The starting design, an 89-residue minibinder, sat with two helices and the loop between them against a largely helical face of its target, a SWIRM domain-containing protein from Coemansia. Every structure and outcome described here came from computation, and nothing was measured.

Target: MKPSVSTCNVRWAKAPPMDISRYPLAQTLSPAEQECCSNLRLLPEQYIEVKHTLIHAGRTYPRGSFKKRDAQKLCHIDVNKTSKVFEWFVKLNWVPNTLCRNLNKIV

Starting design: QKKLSEKQKQAIRQLITLLAHLKDISEVLKNPKEIQELVKIELKTAVKNFKKKGMDSPEVRKLAKEAIKNPQEYFEMAKEYLKKEKKNQ

Predicted structure:
Amino acid sequence: MKPSVSTCNVRWAKAPPMDISRYPLAQTLSPAEQECCSNLRLLPEQYIEVKHTLIHAGRTYPRGSFKKRDAQKLCHIDVNKTSKVFEWFVKLNWVPNTLCRNLNKIV
Amino acid sequence: QKKLSEKQKQAIRQLITLLAHLKDISEVLKNPKEIQELVKIELKTAVKNFKKKGMDSPEVRKLAKEAIKNPQEYFEMAKEYLKKEKKNQ
Repeated sequence: MKPSVSTCNVRWAKAPPMDISRYPLAQTLSPAEQECCSNLRLLPEQYIEVKHTLIHAGRTYPRGSFKKRDAQKLCHIDVNKTSKVFEWFVKLNWVPNTLCRNLNKIV
Repeated sequence: QKKLSEKQKQAIRQLITLLAHLKDISEVLKNPKEIQELVKIELKTAVKNFKKKGMDSPEVRKLAKEAIKNPQEYFEMAKEYLKKEKKNQ
């Protein structure tokens, strides 16, 4: 099991990072989360909504059943940006790991 | 004697804005312990970052402490504050 990561490895190849420091809530976020917003070109207000939508859904869905596709349906930002936040949150253990293939449970 | 810098005032506004967003989340969570922990984690993170940026003040720390202690009262205050700000735009 890997330790929690405090740095952001999220990348958005289509555009350079956005300076988010002037937007509301920017300074309320951890440095890693500010970097996530910058790299994905998300407003801090958008990120907060996505963050808590994903964390709550991850707690509410039966274990192993909350998948990337579900996250994309719940969030109102670009589906590719949602996917990147979802994957990062899985690495942080903020959203449960949904990969059951290595465990041979369903497939 | 009000000695808050513009950055310190910005921190207070950001904390209030954050509380308003946390209110919406709290309505989905419903569990008082989870709501308390959510508010505590997010507000402590905010104040820690404010300190690094020179935005910290006794006022923002007091607001954070009191909101953690009684989230529901401060959720309603935050909602009303943002209503006023939208009307002034």

On the binder's first helix, Gln14, Thr17, Leu18 and His21 gathered around target Leu25, while Ile25 and the loop residue Leu29 reached target His52 and His56, respectively. On the second helix, Glu42 paired with target Lys51 and His52, and Thr45, Ala46, Asn49 and Phe50 followed the target from Gln27 to Ser30. This design was the first incumbent, the one each variant was built from and compared with until another displaced it.

With isoleucine in place of Leu29 and asparagine in place of Ala46, the predicted strength of binding shrank sharply. Leu29 had rested on target His56 and Ala46 on target Thr28, but the variant could not be placed reliably. Either the branching in the loop or the larger, polar side chain at 46 could have been responsible.

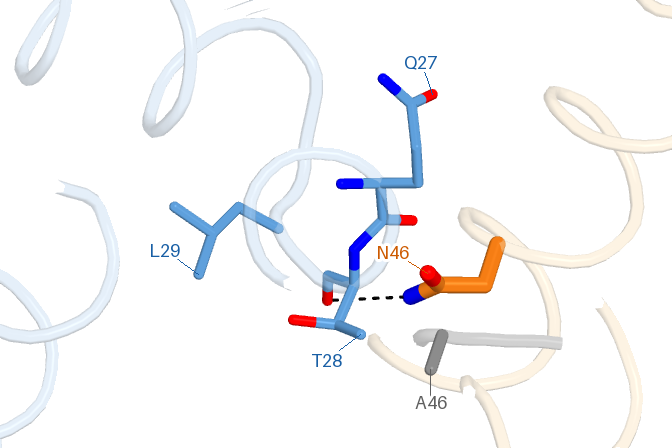
Asparagine in place of Ala46 near target Gln27, Thr28 and Leu29, with the old side chain gray, the new one orange and target residues blue. In every panel, a dashed line is a polar contact in that particular model; a bond that most other predictions lack is treated as absent in the text.

With tryptophan in place of Leu18 and tyrosine in place of Leu22, the binder ranked far below the incumbent in predicted binding. Leu18 had fitted against target Leu25 and Thr28, whereas Leu22 had no consistent partner on the target. No dependable pose emerged, perhaps because the first helix had too little room for the aromatic rings.

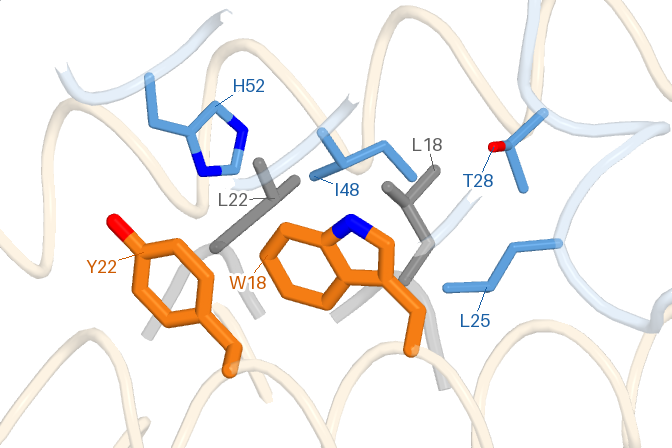
Tryptophan in place of Leu18 and tyrosine in place of Leu22, with target Leu25, Thr28, Ile48 and His52.

Modelled binding after putting serine in place of Ile25, tyrosine in place of Ala46 and serine in place of Asn49 was much worse than the incumbent's. The original residues had, respectively, touched target His52, touched target Thr28 and hydrogen-bonded to the backbone of target Leu29. With all of these disturbed and the docking uncertain, no single substitution could be blamed.

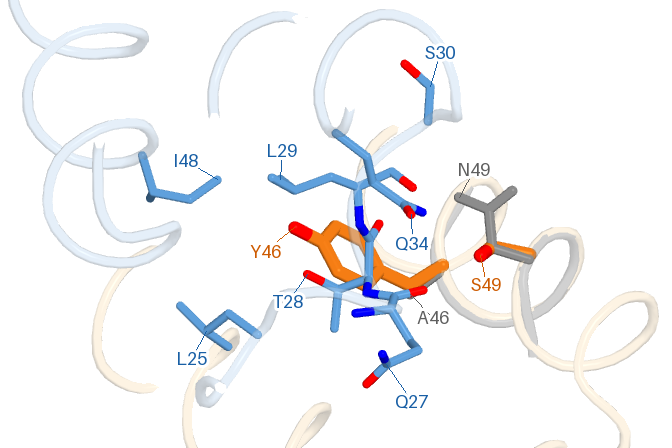
Tyrosine in place of Ala46 and serine in place of Asn49, laid onto the earlier pose near target Gln27, Thr28, Leu29 and Ser30.

Swapping in arginine in place of Glu42 left a far weaker predicted binder. The glutamate had formed a salt bridge with target Lys51 and a hydrogen bond with target His52, and the variant found no convincing position. Reversing the charge presumably turned attraction to the lysine into repulsion.

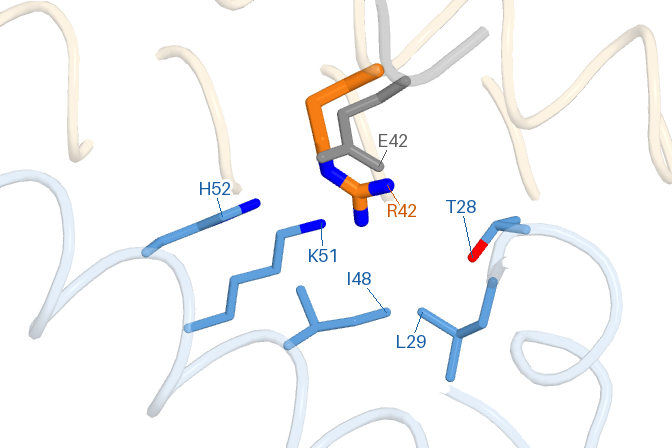
Arginine in place of Glu42, with target Ile48, Lys51 and His52.

For the variant with tyrosine in place of His21, the computed strength of binding persisted. Both rings lay against target Leu25 and Glu45, and elsewhere binder Asn49 gained a hydrogen bond to the backbone of target Thr28. Either ring seemed able to cover this patch, and the starting design remained the incumbent.

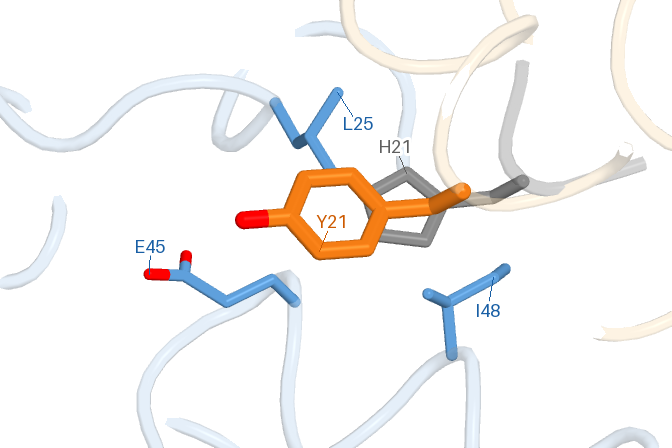
Tyrosine in place of His21, with target Leu25, Glu45 and Ile48.

With valine in place of Leu22, the binder fell far below the incumbent in the predictions. Leu22 had made no lasting contact with the target, so the interface did not explain why the pose became unreliable. Valine is shorter and less comfortable in a helix, and may have unsettled the binder's own packing.

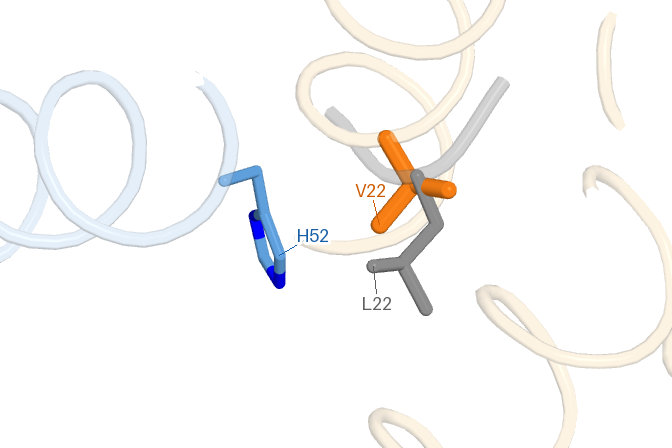
Valine in place of Leu22, with target His52.

Predicted binding with tyrosine in place of Leu29 was better than the incumbent's. Like leucine, tyrosine lay on target His56, but its broad ring probably suited the flat imidazole better. The first helix also adjusted: His21 hydrogen-bonded to the backbone of target Glu45, His21 and Ile25 met target Ile48, Ile25 left target His52, and Gln14 lost its bond to the backbone of target Gln27. This variant became the incumbent.

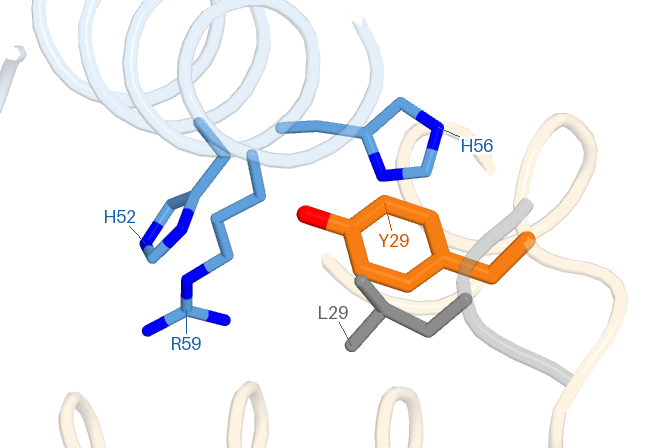
Tyrosine in place of Leu29, with target His52, His56 and Arg59.

Introducing valine in place of Ala46 made for a much weaker binder in the model. In the incumbent, Ala46 both touched target Thr28 and shared a backbone-to-backbone hydrogen bond with it. Valine kept the touch but lost the bond, and binder His21 lost its hold on target Ile48 and the Glu45 backbone, although some new contacts formed. The extra methyl groups probably held the two main chains apart.

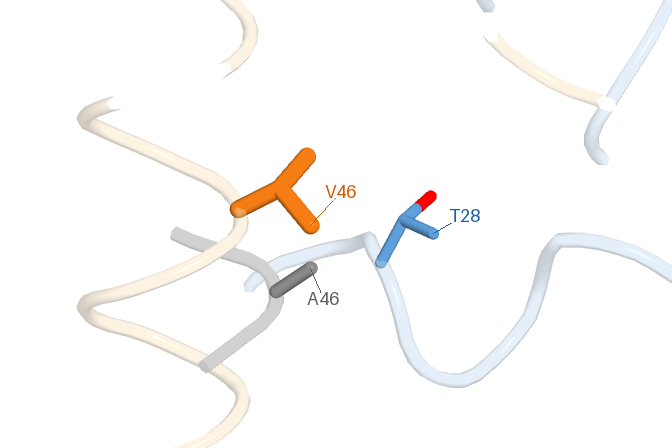
Valine in place of Ala46, with target Thr28.

For the variant with aspartate in place of both Tyr29 and Glu34, the expected strength of binding dropped steeply. Both aspartates formed salt bridges with target Arg59, and Asp29 still touched target His56. However, binder Leu18, His21 and Ile25 each gave up a contact. The new charge pairs apparently could not make up for the missing ring and the shifted first helix.

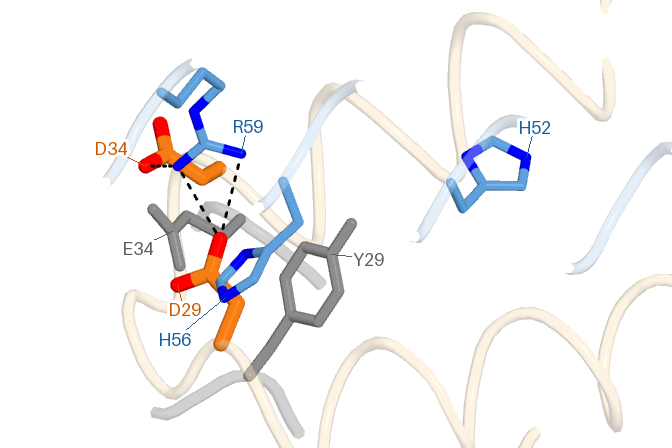
Aspartate in place of Tyr29 and of Glu34, with target His52, His56 and Arg59.

With arginine in place of Ala46, the binder ranked far beneath the incumbent in modelled binding. The close fit to target Thr28 gave way to a complex that could not be predicted with any assurance. As with valine, the likely trouble was bulk where the two backbones needed to meet.

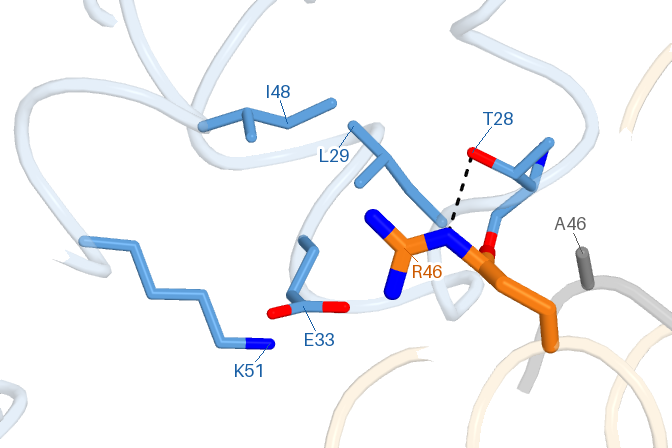
Arginine in place of Ala46, with target Thr28, Leu29, Glu33, Ile48 and Lys51.

Computed binding with methionine in place of Glu34 and aspartate in place of Asn49 was far worse than the incumbent's. Glu34 had only grazed target His56, while Asn49 had hydrogen-bonded to the backbone of target Gln27. No trustworthy pose remained. Aspartate cannot donate a hydrogen bond as the asparagine amide can, which made it a plausible culprit, though it was not tested alone.

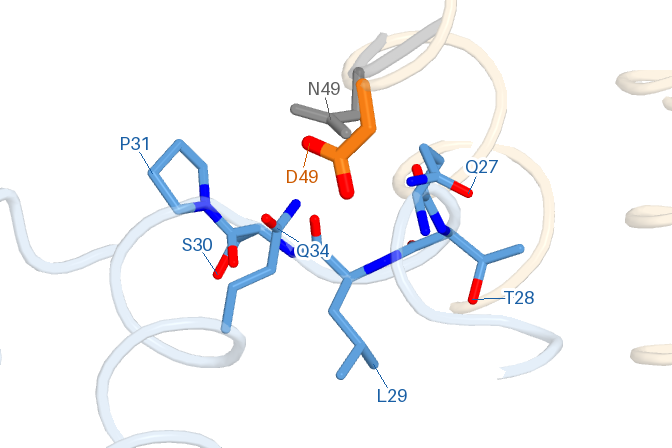
Aspartate in place of Asn49, laid onto the earlier pose near target Gln27, Thr28, Leu29 and Ser30.

Putting leucine in place of Ala46 and glutamate in place of Lys53 left a much poorer predicted binder. Leucine touched target Thr28 but, like valine, forfeited the backbone hydrogen bond. Position 53 was marginal to the interface, brushing target Gln27 with either residue. Crowding at 46 was the likelier cause, although the charge reversal could have contributed.

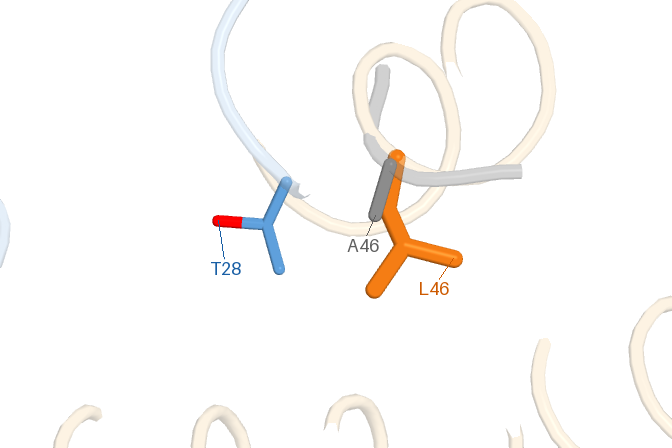
Leucine in place of Ala46, with target Thr28.

For the variant with aspartate in place of both Glu34 and Glu37, the predicted strength of binding grew. Neither glutamate, near the start of the second helix, had engaged the target firmly, yet both aspartates formed salt bridges with target Arg59. The shorter side chains seemed to position the same charge better. This variant became the incumbent, and suggested that the earlier setback with Asp34 owed more to losing Tyr29.

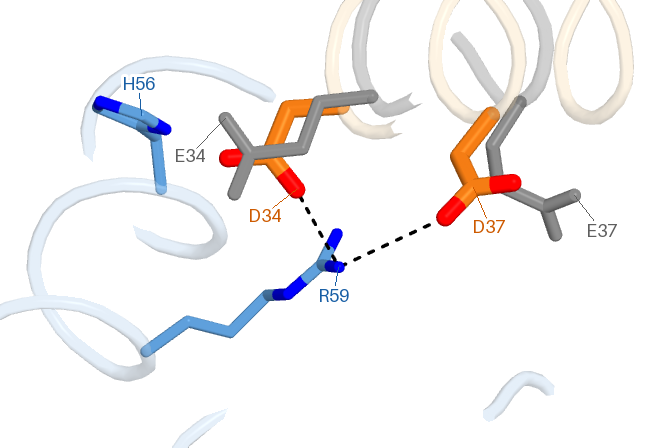
Aspartate in place of Glu34 and of Glu37, with target His56 and Arg59.

With phenylalanine in place of Leu22 and histidine in place of Leu38, the binder was predicted to rank well below the incumbent. Phe22 reached target His52, which Leu38 had covered, while His38 turned to target Met1 and Ile55. Binder Ile25 moved from target Ile48 and Glu49 to His52, and binder His21 lost its bond to the target Glu45 backbone. Despite the new contacts, the rearranged helices appeared to fit less well.

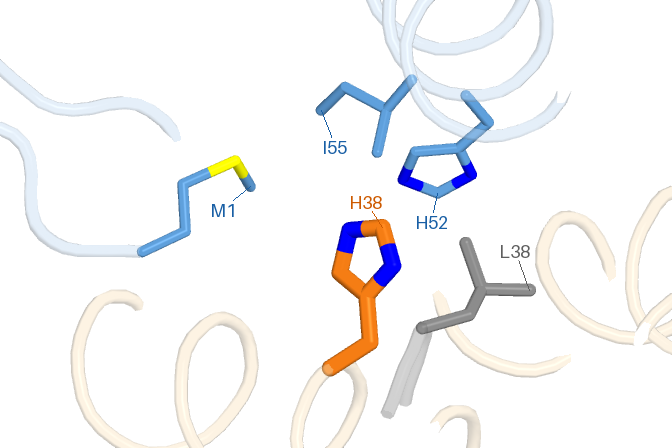
Histidine in place of Leu38, with target Met1, His52 and Ile55.

Modelled binding with lysine in place of Val28 was on par with the incumbent's. Valine, at the end of the first helix, had no regular partner on the target, and lysine added a salt bridge with target Glu49. Such a pair at the rim may barely repay the cost of shedding water and fixing a flexible side chain. The substitution was not carried forward.

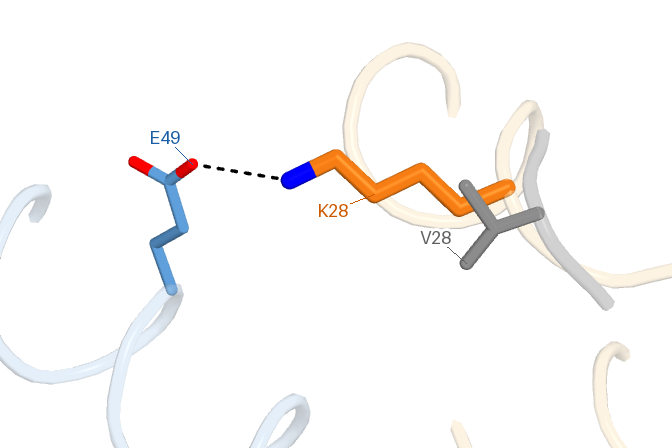
Lysine in place of Val28, with target Glu49.

Swapping in methionine in place of Tyr29, aspartate in place of Ile41 and glutamine in place of Glu42 gave a weaker predicted binder. Methionine stayed on target His56 but lacked the hydrogen bond that tyrosine made to the target His52 backbone. Asp41 traded contact with target Met1 and His52 for a salt bridge to target Lys51, while Gln42 hydrogen-bonded to Lys51 and His52. Binder Ala46 also lost its backbone bond to target Thr28. Retaining an acid beside the lysine may have limited the damage, but the effects could not be separated.

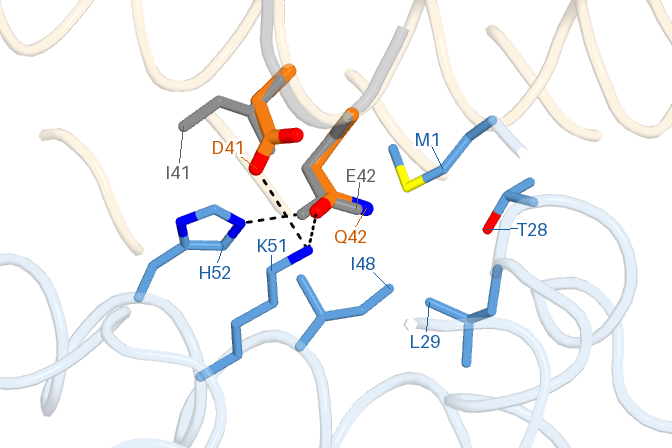
Aspartate in place of Ile41 and glutamine in place of Glu42, with target Met1, Ile48, Lys51 and His52.

For the variant with isoleucine in place of Gln14, glutamine in place of Thr17 and arginine in place of Lys52, the computed strength of binding rose. Gln14 had by then only skimmed the target, whereas Ile14 nestled against target Pro24 and Gln27. Arg52 settled onto target Pro31, which lysine had scarcely reached. Gln17 touched target Leu25 more lightly than threonine had, and binder Phe50 left target Thr28. Better coverage of the prolines may have explained the gain, though no substitution could claim it alone. This variant became the incumbent.

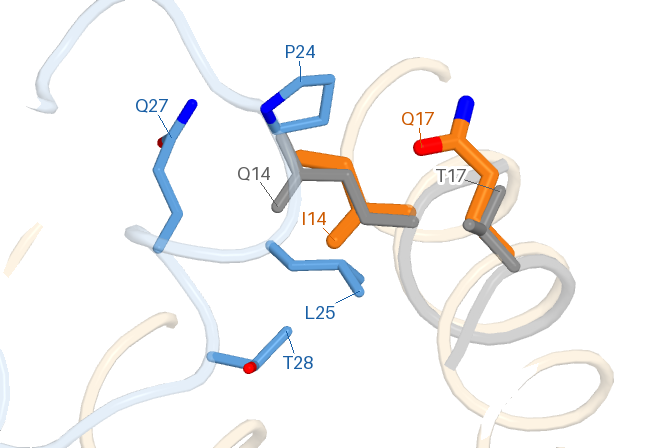
Isoleucine in place of Gln14 and glutamine in place of Thr17, with target Pro24, Leu25, Gln27 and Thr28.

With methionine in place of Gln17, threonine in place of Ile41 and serine in place of Thr45, the binder ranked alongside the incumbent in predicted binding. Met17 made firmer contact with target Pro24, Thr41 stayed against target His52, and Ser45 exchanged contact with target Leu29 and Ser30 for a hydrogen bond to the target Thr28 backbone. Binder Asp34 gained a hydrogen bond to target His56, while Asp37 lost its salt bridge. Gains and losses seemed to cancel, and the incumbent stayed.

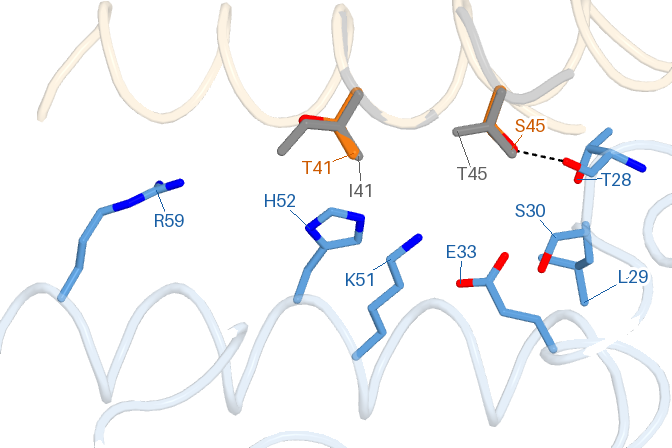
Threonine in place of Ile41 and serine in place of Thr45, with target Thr28, Leu29, Ser30 and His52.

Expected binding with arginine in place of Ile14 was about level with the incumbent's. Arginine still lay along target Pro24 and added hydrogen bonds to its backbone and to target Gln27, while binder Asp34 lost its salt bridge to target Arg59. Its long aliphatic stem probably stood in for isoleucine, which was retained.

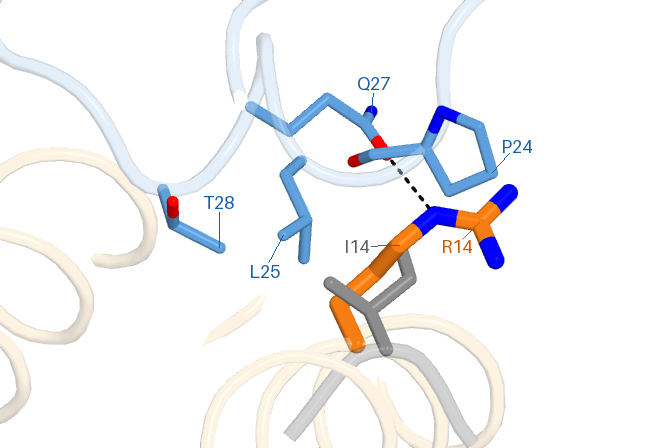
Arginine in place of Ile14, with target Pro24, Leu25, Gln27 and Thr28.

The best design overall therefore carried Ile14, Gln17, Tyr29, Asp34, Asp37 and Arg52. It had a confidently modelled interface and was predicted to bind far better than the starting design.

Final design: QKKLSEKQKQAIRILIQLLAHLKDISEVYKNPKDIQDLVKIELKTAVKNFKRKGMDSPEVRKLAKEAIKNPQEYFEMAKEYLKKEKKNQ

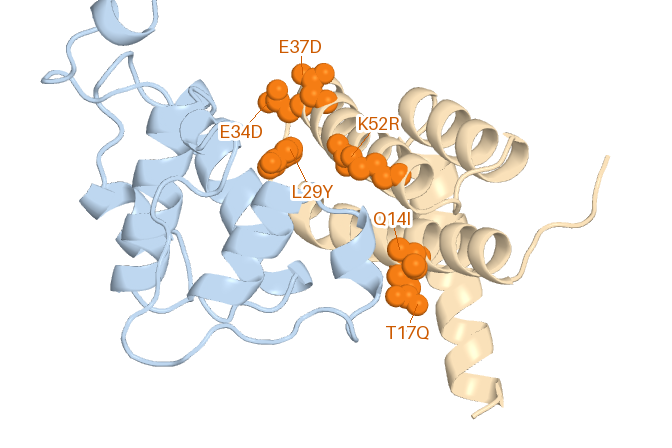
The whole final complex, with the target pale blue, the binder pale orange and side chains that differ from the start as orange spheres.

Taken together, the predictions favored a binder that approached target Thr28 closely and held the helix running from target Glu45 to Arg59. They favored alanine at binder position 46, with Asn49 nearby to bond to the target backbone, and an acid at 42 facing target Lys51 and His52. Tyrosine suited 29, covering target His56 and bonding to the His52 backbone, and aspartates suited 34 and 37 opposite target Arg59. Leu18, Ile25 and Leu38 supplied nonpolar contact, although none was varied alone. There was more latitude at 21, which took histidine or tyrosine, and at 14, where isoleucine or arginine could cover target Pro24.

The predictions argued against anything larger than alanine at 46, a positive charge at 42, and replacing Leu22, however little it touched the target. They also discouraged trading away the ring at 29 for a salt bridge, since added charge pairs did not by themselves guarantee better modelled binding.